Changes to a nanobody against a BolA family transcriptional regulator

The target is a BolA family transcriptional regulator: MPHDPLPPTGPVAARLQQKLLAAFAPAEVIVQDDSAKHAGHAGAPAGGESHFSVVVISPQFEGLSRVDRQRRINTVLADELAGPVHALALMARTPAEVGG

The starting nanobody, numbered sequentially along the chain: QVQLQESGGGLVQPGGSLRLSCAASGLTIRENAIGWFRQAPGKEREFVAMIFAFFDRTDYADSVKGRFTISRDNGKNTVYLQMDSLKPEDTAVYYCAASSGFRRGLTDPSKYDSWGQGTQVTVSS

Here is the predicted structure of the unmutated complex.
């Protein structure tokens, strides 16, 4: 279907997806590289992969506040956030919250 | 409570333009897929266009590509459908709809949780 998010296209995006799938299993994870929208800013890395939008759907988020969900995701991605990822927009949901 | 309110419909000549608005309350358009569907008398509701603002993704039915443009204003929590080069076959009631997910099949009306009341678009000489 033409509205489906594209699969990860680079090594950082693939690593984000792999780590999130493993940490929040059973999970649906979508990673989008937004770096083209930020190209040309001072300090933006050449070659992209610095800005991402990520959706994680997992029953592991049941009973957690949105802040706690974000904290858990940030813990899983600590290395990437300390390195190549400069900005990360997150939607963390349970299956029930997305019509499950 | 989610509410979607369409506006901007009317009567227009072939080749003309209209801009529809869908104002949302009870949800944020940034975190929901918002679609436009249309229904002509005696026909099933059909997909027109969709936007999922979180990923900046849009999609269009083949019949409207190049003529219609979906956009949004997150600050006003409103989605727009700019309709150019209108044809008589575009005559229909236009509905906006929201889905709380980003699931496959968002061209399918059954995937949308919330619906507006609709606004009539009539393209006639």
């Amino acid at each position: 279907m033409p509205h489906d998010p594209l699969p990860p296209t680079g090594p950082v995006a693939a690593r984000l997806q792999q780590k999130l799938l493993a940490a929040f299993a059973p999970a649906e994870v979508i990673v989008q590289d937004d770096s083209a929208k930020h190209a040309g800013h001072a300090g933006a890395p050449a070659g992209g992969e610095s800005h991402f939008s990520v959706v994680v759907i997992s029953p592991q988020f049941e009973g957690l506040s949105r802040v706690d969900r974000q904290r858990r995701i940030n813990t899983v991605l600590a290395d990437e956030l300390a390195g190549p990822v400069h900005a990360l927009a997150l939607m963390a949901r349970t299956p029930a919250e997305v019509g499950g | 409570q989610v509410q979607l309110q369409e506006s901007g419909g009317g009567l227009v000549q072939p080749g003309g333009s209209l801009r529809l608005s869908c104002a949302a309350s009870g949800l944020t358009i940034r975190e929901n897929a918002i679609g436009w569907f249309r229904q002509a008398p005696g026909k099933e509701r059909e997909f027109v266009a969709m936007i999922f603002a979180f990923f900046d993704r849009t999609d269009y039915a083949d019949s409207v590509k190049g003529r219609f443009t979906i956009s949004r204003d997150n600050g006003k929590n409103t989605v727009y459908l700019q309709m150019d080069s209108l044809k008589p076959e575009d005559t229909a009631v236009y509905y906006c709809a929201a889905s709380s997910g980003f699931r496959r099949g968002l061209t399918d009306p059954s995937k949308y949780d919330s619906w507006g009341q609709g606004t009539q678009v009539t393209v006639s000489s």

All structures and outcomes described here are computed predictions, and none has been measured.

With S100G in place, the binder is predicted to bind about as well as the starting design. Ser100 in CDR3 only grazes the target's helical Glu97 and Val98, while the glycine makes a main-chain hydrogen bond to target Arg93. The exchange brings no evident gain, so the starting design remains the incumbent.

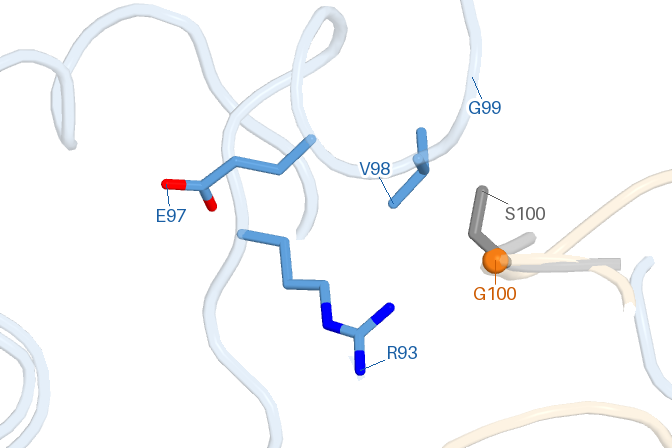
S100G near target Arg93, Glu97, Val98 and Gly99, with the old side chain gray, the new one orange and target residues blue. Here and below, any dashes link polar atoms that lie close in one sampled model; the text goes by what most predictions agree on, which may be fewer bonds.

When it comes to E31D, predicted binding gets worse. Glu31 in CDR1 forms salt bridges with target Arg66 and Arg93 and lies against Met91, whereas the mutant cannot be placed reliably. Aspartate keeps the charge but is a methylene shorter, which suggests that reach matters here.

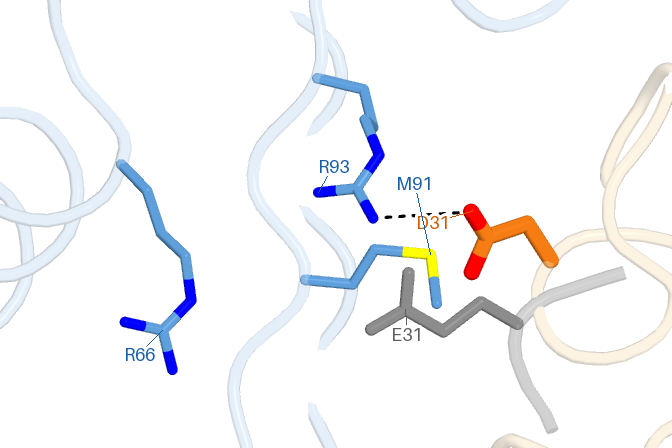
E31D with target Arg66, Met91 and Arg93.

For the binder in complex with the target, D113S is computed to enhance affinity. Neither aspartate nor serine at this CDR3 position keeps up any contact with the target, so the contacts do not explain the gain. This mutant becomes the incumbent, and Ser113 is carried forward.

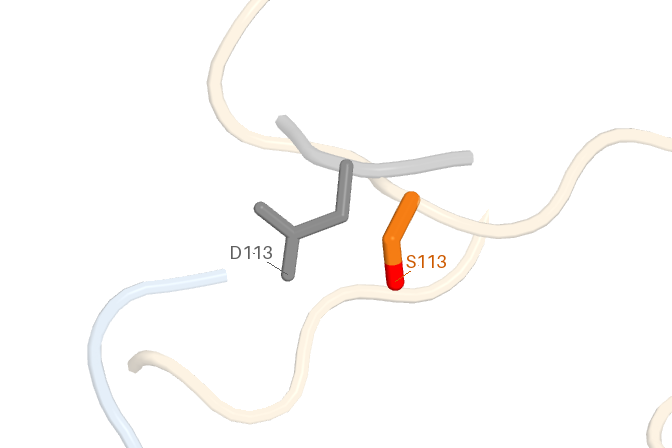
D113S, with no target residue close enough to be drawn.

For the E31V mutant, the modelled interface binds far worse. In the incumbent, Glu31 pairs with target Arg66, rests on Met91 and makes a main-chain hydrogen bond to Arg93. Valine gives no dependable binding geometry, probably because a short, branched hydrocarbon offers nothing to the charged groups of those arginines.

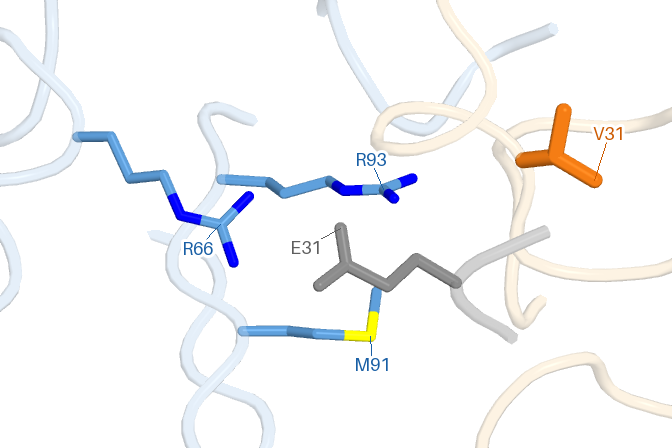
E31V laid onto the earlier design's pose, with target Arg66, Met91 and Arg93.

With M50T in place, the binder is expected to bind much as before. Met50 in CDR2 leans on His3 near the target's N terminus. The smaller threonine gives up that contact, while binder Arg57 gains a hydrogen bond to target Gln32. Either these effects offset each other or neither counts for much, and Met50 stays.

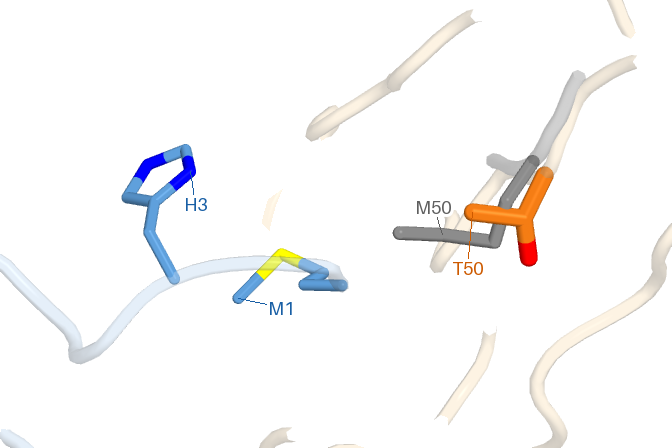
M50T with target Met1 and His3.

As for R104N, computed binding weakens. Arg104 in CDR3 forms a salt bridge with target Asp4, and the shorter, neutral asparagine finds no lasting partner. Loss of the charge pair is the likely cost, so the arginine is retained.

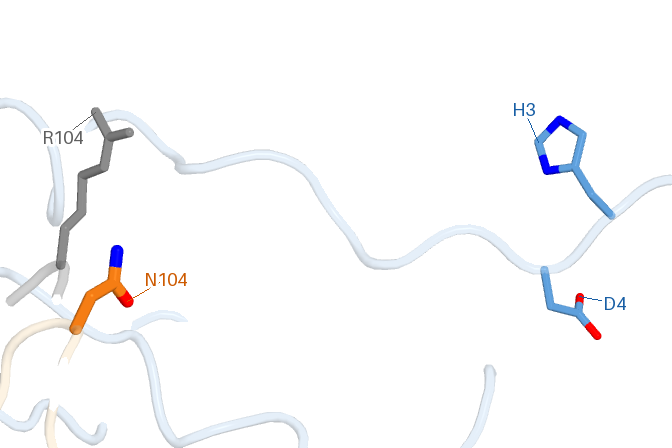
R104N with target His3 and Asp4.

In the complex, E31Y is predicted to reduce affinity sharply. It removes the carboxylate that pairs with target Arg66, beside Met91 and Arg93, and no trustworthy arrangement of the chains emerges. Tyrosine has length without charge and aspartate has charge without length, so the site appears to need both.

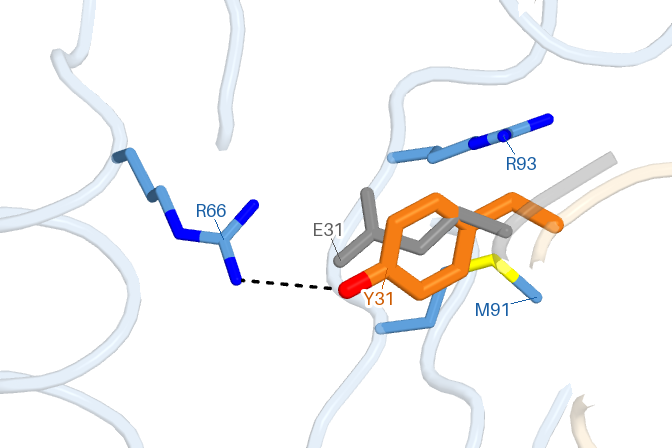
E31Y with target Arg66, Met91 and Arg93.

For the F54W mutant, the interface is predicted to bind worse. Phe54 in CDR2 sits across the target's strands, on Ser53, Val54 and Val55 and on Ala89, Leu90 and Met91. Tryptophan touches the same residues, and binder Arg30 gains a hydrogen bond to target Ser53. However, binder Glu31 comes off target Met91, and binder Phe55 loses its packing against target Gln32 and Ser53. The larger indole seems to fit only at its neighbours' expense.

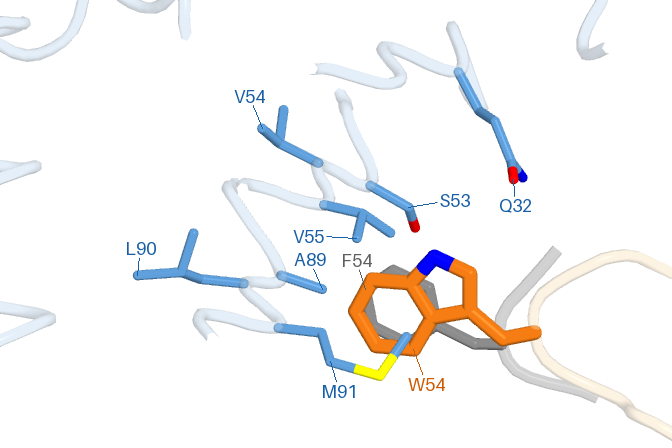
F54W with target Gln32, Ser53, Val54, Val55, Ala89, Leu90 and Met91.

With M50H in place, modelled binding is about the same. The methionine's contact with target His3 disappears, and the new histidine makes no persistent contact of its own. Together with the threonine result, this suggests that the His3 contact is dispensable. The incumbent is unchanged.

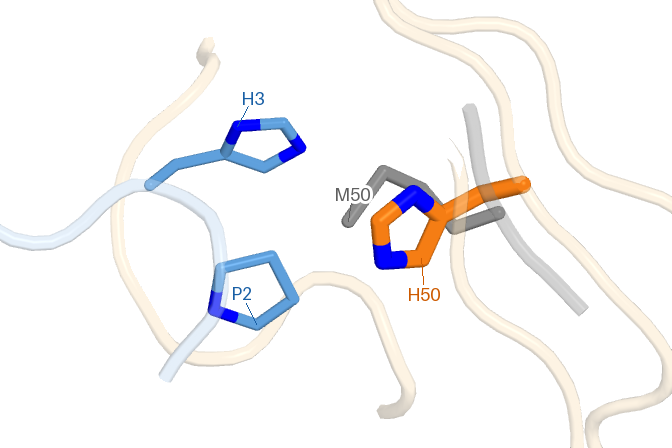
M50H with target Pro2 and His3.

When it comes to F55E, predicted binding gets far worse. Phe55 in CDR2 covers the target's strand residues Ile30, Gln32, Ser53 and Val55, and its backbone hydrogen-bonds to Gln32. The mutant has no well-defined position on the target. Presumably glutamate cannot replace the ring's packing, and its charge would be costly to bury beside isoleucine and valine.

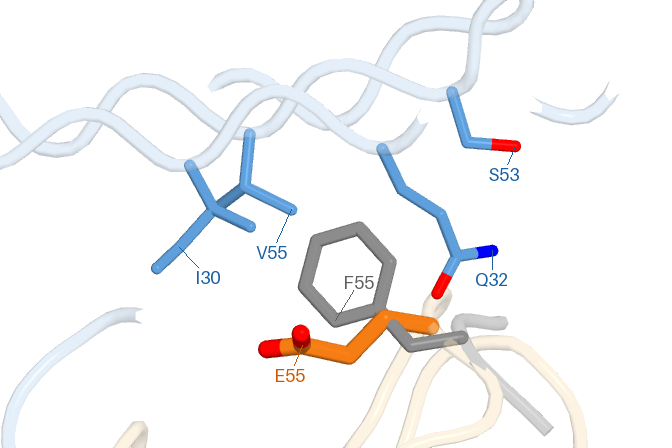
F55E with target Ile30, Gln32, Ser53 and Val55.

For the bound nanobody, G101D is computed to enhance affinity greatly. Gly101 in CDR3 merely brushes target Val98, whereas aspartate settles against it. The neighbouring contacts shift too: binder Arg103 now meets Val98, and binder Phe102 leaves target Ile30 and Ile57 and picks up Met91. No salt bridge to the aspartate appears, so the gain may come from reseating the loop, perhaps helped by replacing a flexible glycine. The incumbent is now G101D+D113S.

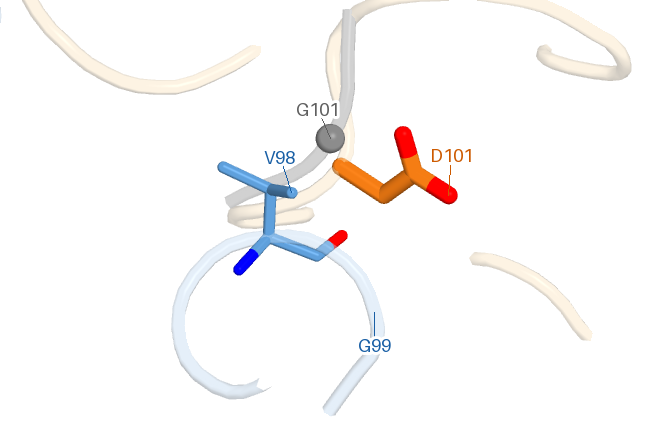
G101D with target Val98 and Gly99.

For the F102L mutant, the modelled interface binds worse than the new incumbent's. Leucine reaches the same target residues as Phe102, namely Val55, Met91 and Val98, but Phe52 in the binder's CDR2 loses its contact with Met91. The broad, flat ring probably fills this hydrophobic patch better and may help hold Phe52 in position.

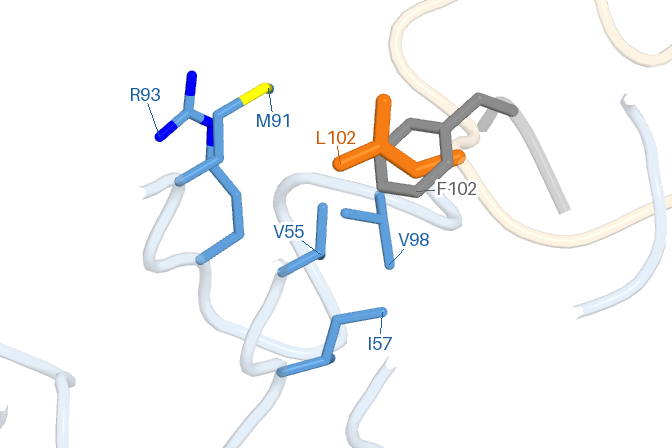
F102L with target Val55, Ile57, Met91, Arg93 and Val98.

With R30K in place, the binder is predicted to bind about equally well. Arg30 in CDR1 only skims target Ala89, and lysine keeps the charge without any sustained contact. Elsewhere, binder Arg103 gains a hydrogen bond to the backbone of the target's Gly100. The position looks peripheral, and Arg30 stays.

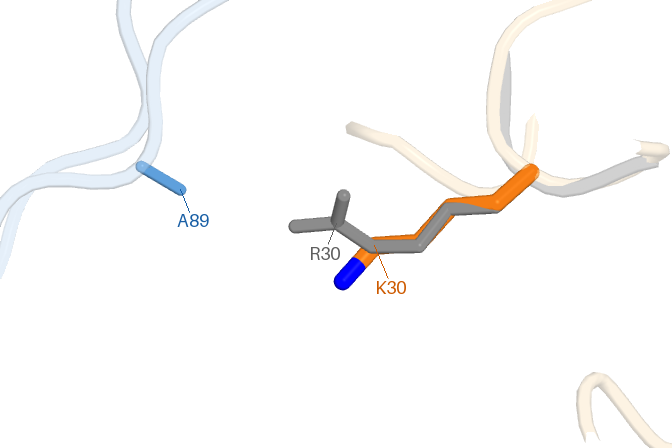
R30K with target Ala89.

As for F55N, expected binding falls steeply. The ring that lay over target Ile30, Gln32, Ser53 and Val55 gives way to a small polar amide, and the binder's placement becomes uncertain. Since asparagine is neutral, charge alone is unlikely to explain the earlier glutamate result. Loss of the large hydrophobic surface would account for both.

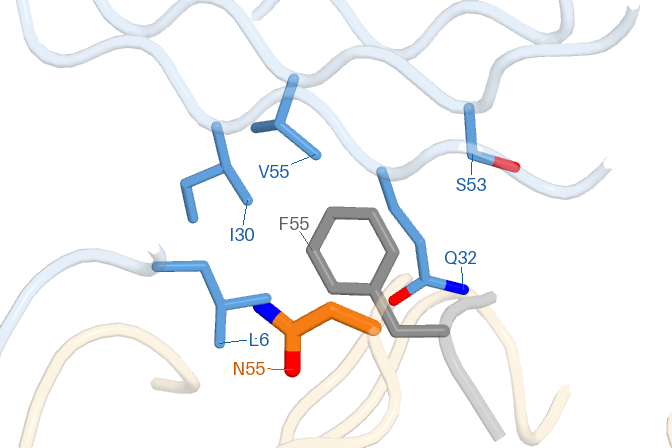
F55N with target Leu6, Ile30, Gln32, Ser53 and Val55.

In the complex, D101V is predicted to reduce affinity greatly. Valine still touches target Val98, as aspartate does, but binder Arg103 leaves Val98 and forms a salt bridge with target Asp4. Binder Phe55 and Arg57 also pick up the target's N-terminal stretch, at Pro5 and His3 respectively. Aspartate may therefore support a loop arrangement that neither glycine nor valine does, and the added N-terminal contacts apparently cannot make up for it.

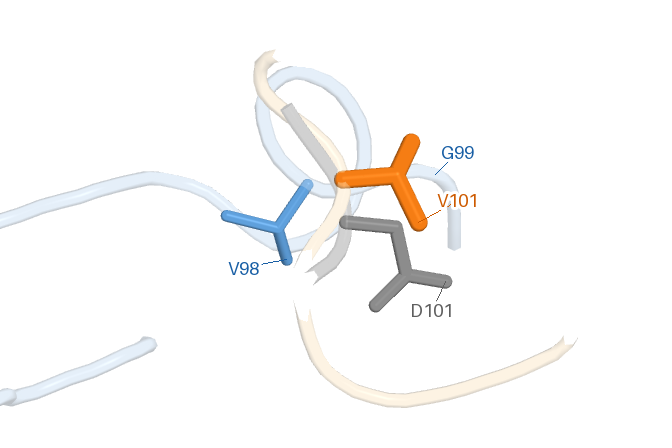
D101V with target Val98 and Gly99.

For the F55D mutant, the interface is computed to bind far worse. As with glutamate and asparagine, no reliable complex emerges. Aspartate is both short and charged, so it is probably ill suited to covering target Ile30 and Val55 as the phenyl ring does.

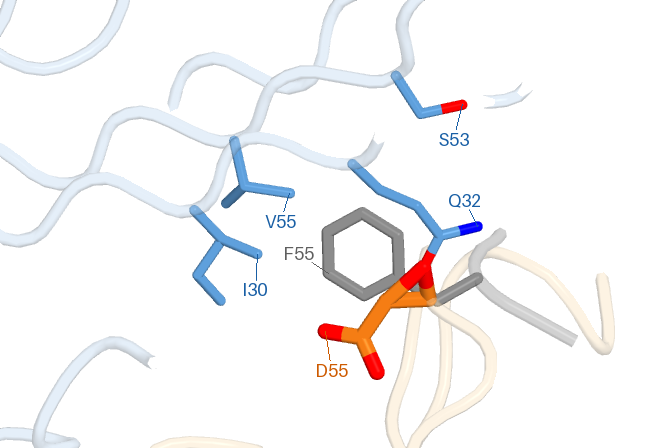
F55D with target Ile30, Gln32, Ser53 and Val55.

With S100L in place, the binder is expected to bind about the same. In the incumbent, Ser100 hydrogen-bonds to the backbone of target Glu97. Leucine trades that for a hydrophobic contact with target Val98, while binder Arg103 gains a hydrogen bond to the backbone of target Gly100. The trade looks roughly even and is not carried forward.

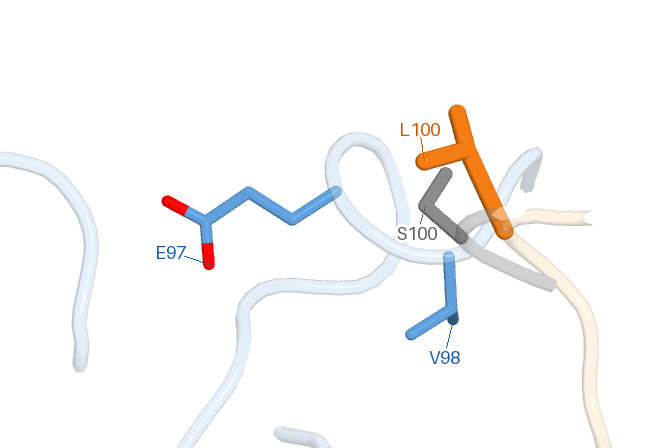
S100L with target Glu97 and Val98.

When it comes to F54Y, predicted binding gets far worse. Tyrosine still lies against target Ser53, Val54, Val55 and Met91, but it loses the phenylalanine's packing with Ala89 and Leu90 and hydrogen-bonds to the backbone at Val54, Ala89, Leu90 and Met91. Those bonds probably fail to repay the cost of stripping water from a hydroxyl and crowding it against the strands. As with tryptophan, there seems to be little room for more than a plain phenyl ring.

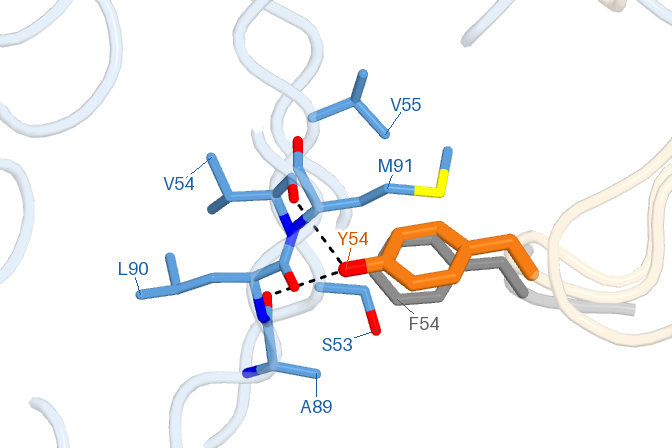
F54Y with target Ser53, Val54, Val55, Ala89, Leu90 and Met91.

For the bound nanobody, S100Y is modelled as roughly neutral for affinity. Tyrosine gives up the serine's hydrogen bond to the target's Glu97 backbone and makes only glancing contact with Glu97 and Val98. Binder Arg57 and Asp59 gain hydrogen bonds to the target backbone at His3 and Met1 respectively, with no clear net benefit. The incumbent stands.

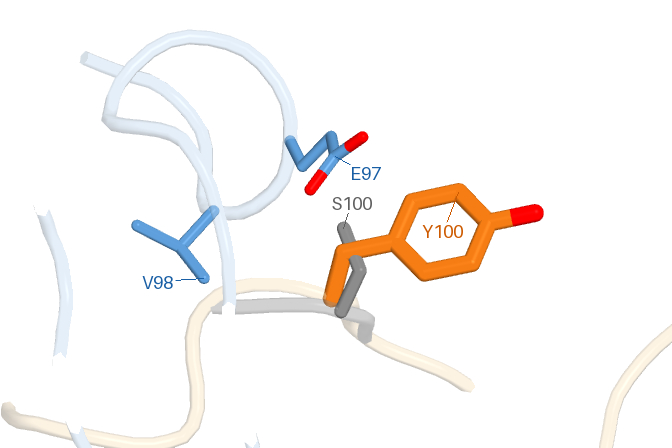
S100Y with target Glu97 and Val98.

The best design overall is G101D+D113S: QVQLQESGGGLVQPGGSLRLSCAASGLTIRENAIGWFRQAPGKEREFVAMIFAFFDRTDYADSVKGRFTISRDNGKNTVYLQMDSLKPEDTAVYYCAASSDFRRGLTDPSKYSSWGQGTQVTVSS

It is predicted to bind far better than the starting nanobody, with moderate confidence in the modelled interface.

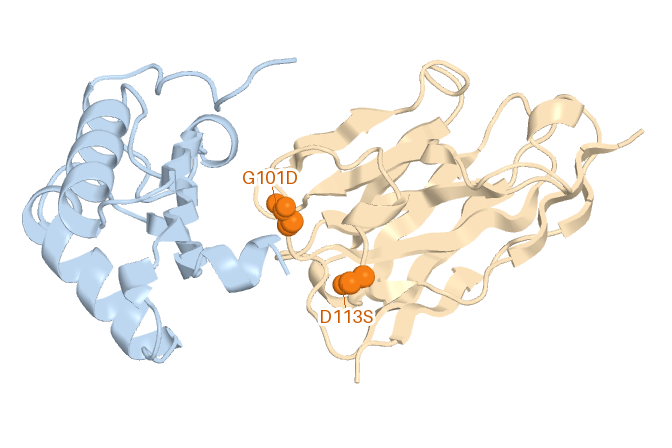
The whole final complex, with the target pale blue, the binder pale orange and the side chains of G101D+D113S as orange spheres.

The predictions favor a binder that covers the target's strands with aromatic rings. Binder Phe54 spans target Ser53 to Val55 and Ala89 to Met91, Phe55 covers the patch around Ile30 and Gln32, and Phe52 and Phe102 converge on Met91. Position 54 does best with phenylalanine, without extra bulk or a hydroxyl. Position 55 appears to need a large hydrophobic side chain and fares very badly with acids or a small amide, and position 102 prefers the ring to leucine.

Around that core, the predictions favor glutamate at binder position 31, long enough to reach the target's arginines (Arg93 in the final model), and aspartate at 101, beside target Val98. Valine is very costly at both. Arginine is preferred to asparagine at 104, although its salt bridge to target Asp4 is not among the final contacts. In the final model, binder Asp56 and Arg103 also pair with target Lys37 and Glu28 respectively, but no mutant tests them directly. Serine is favored over aspartate at binder position 113 for reasons the contacts do not show, while positions 30, 50 and 100 tolerate the changes tried. Extra hydrogen bonds or contacts with the target's N terminus do not by themselves improve predicted binding, and are best not pursued at the expense of the aromatic packing.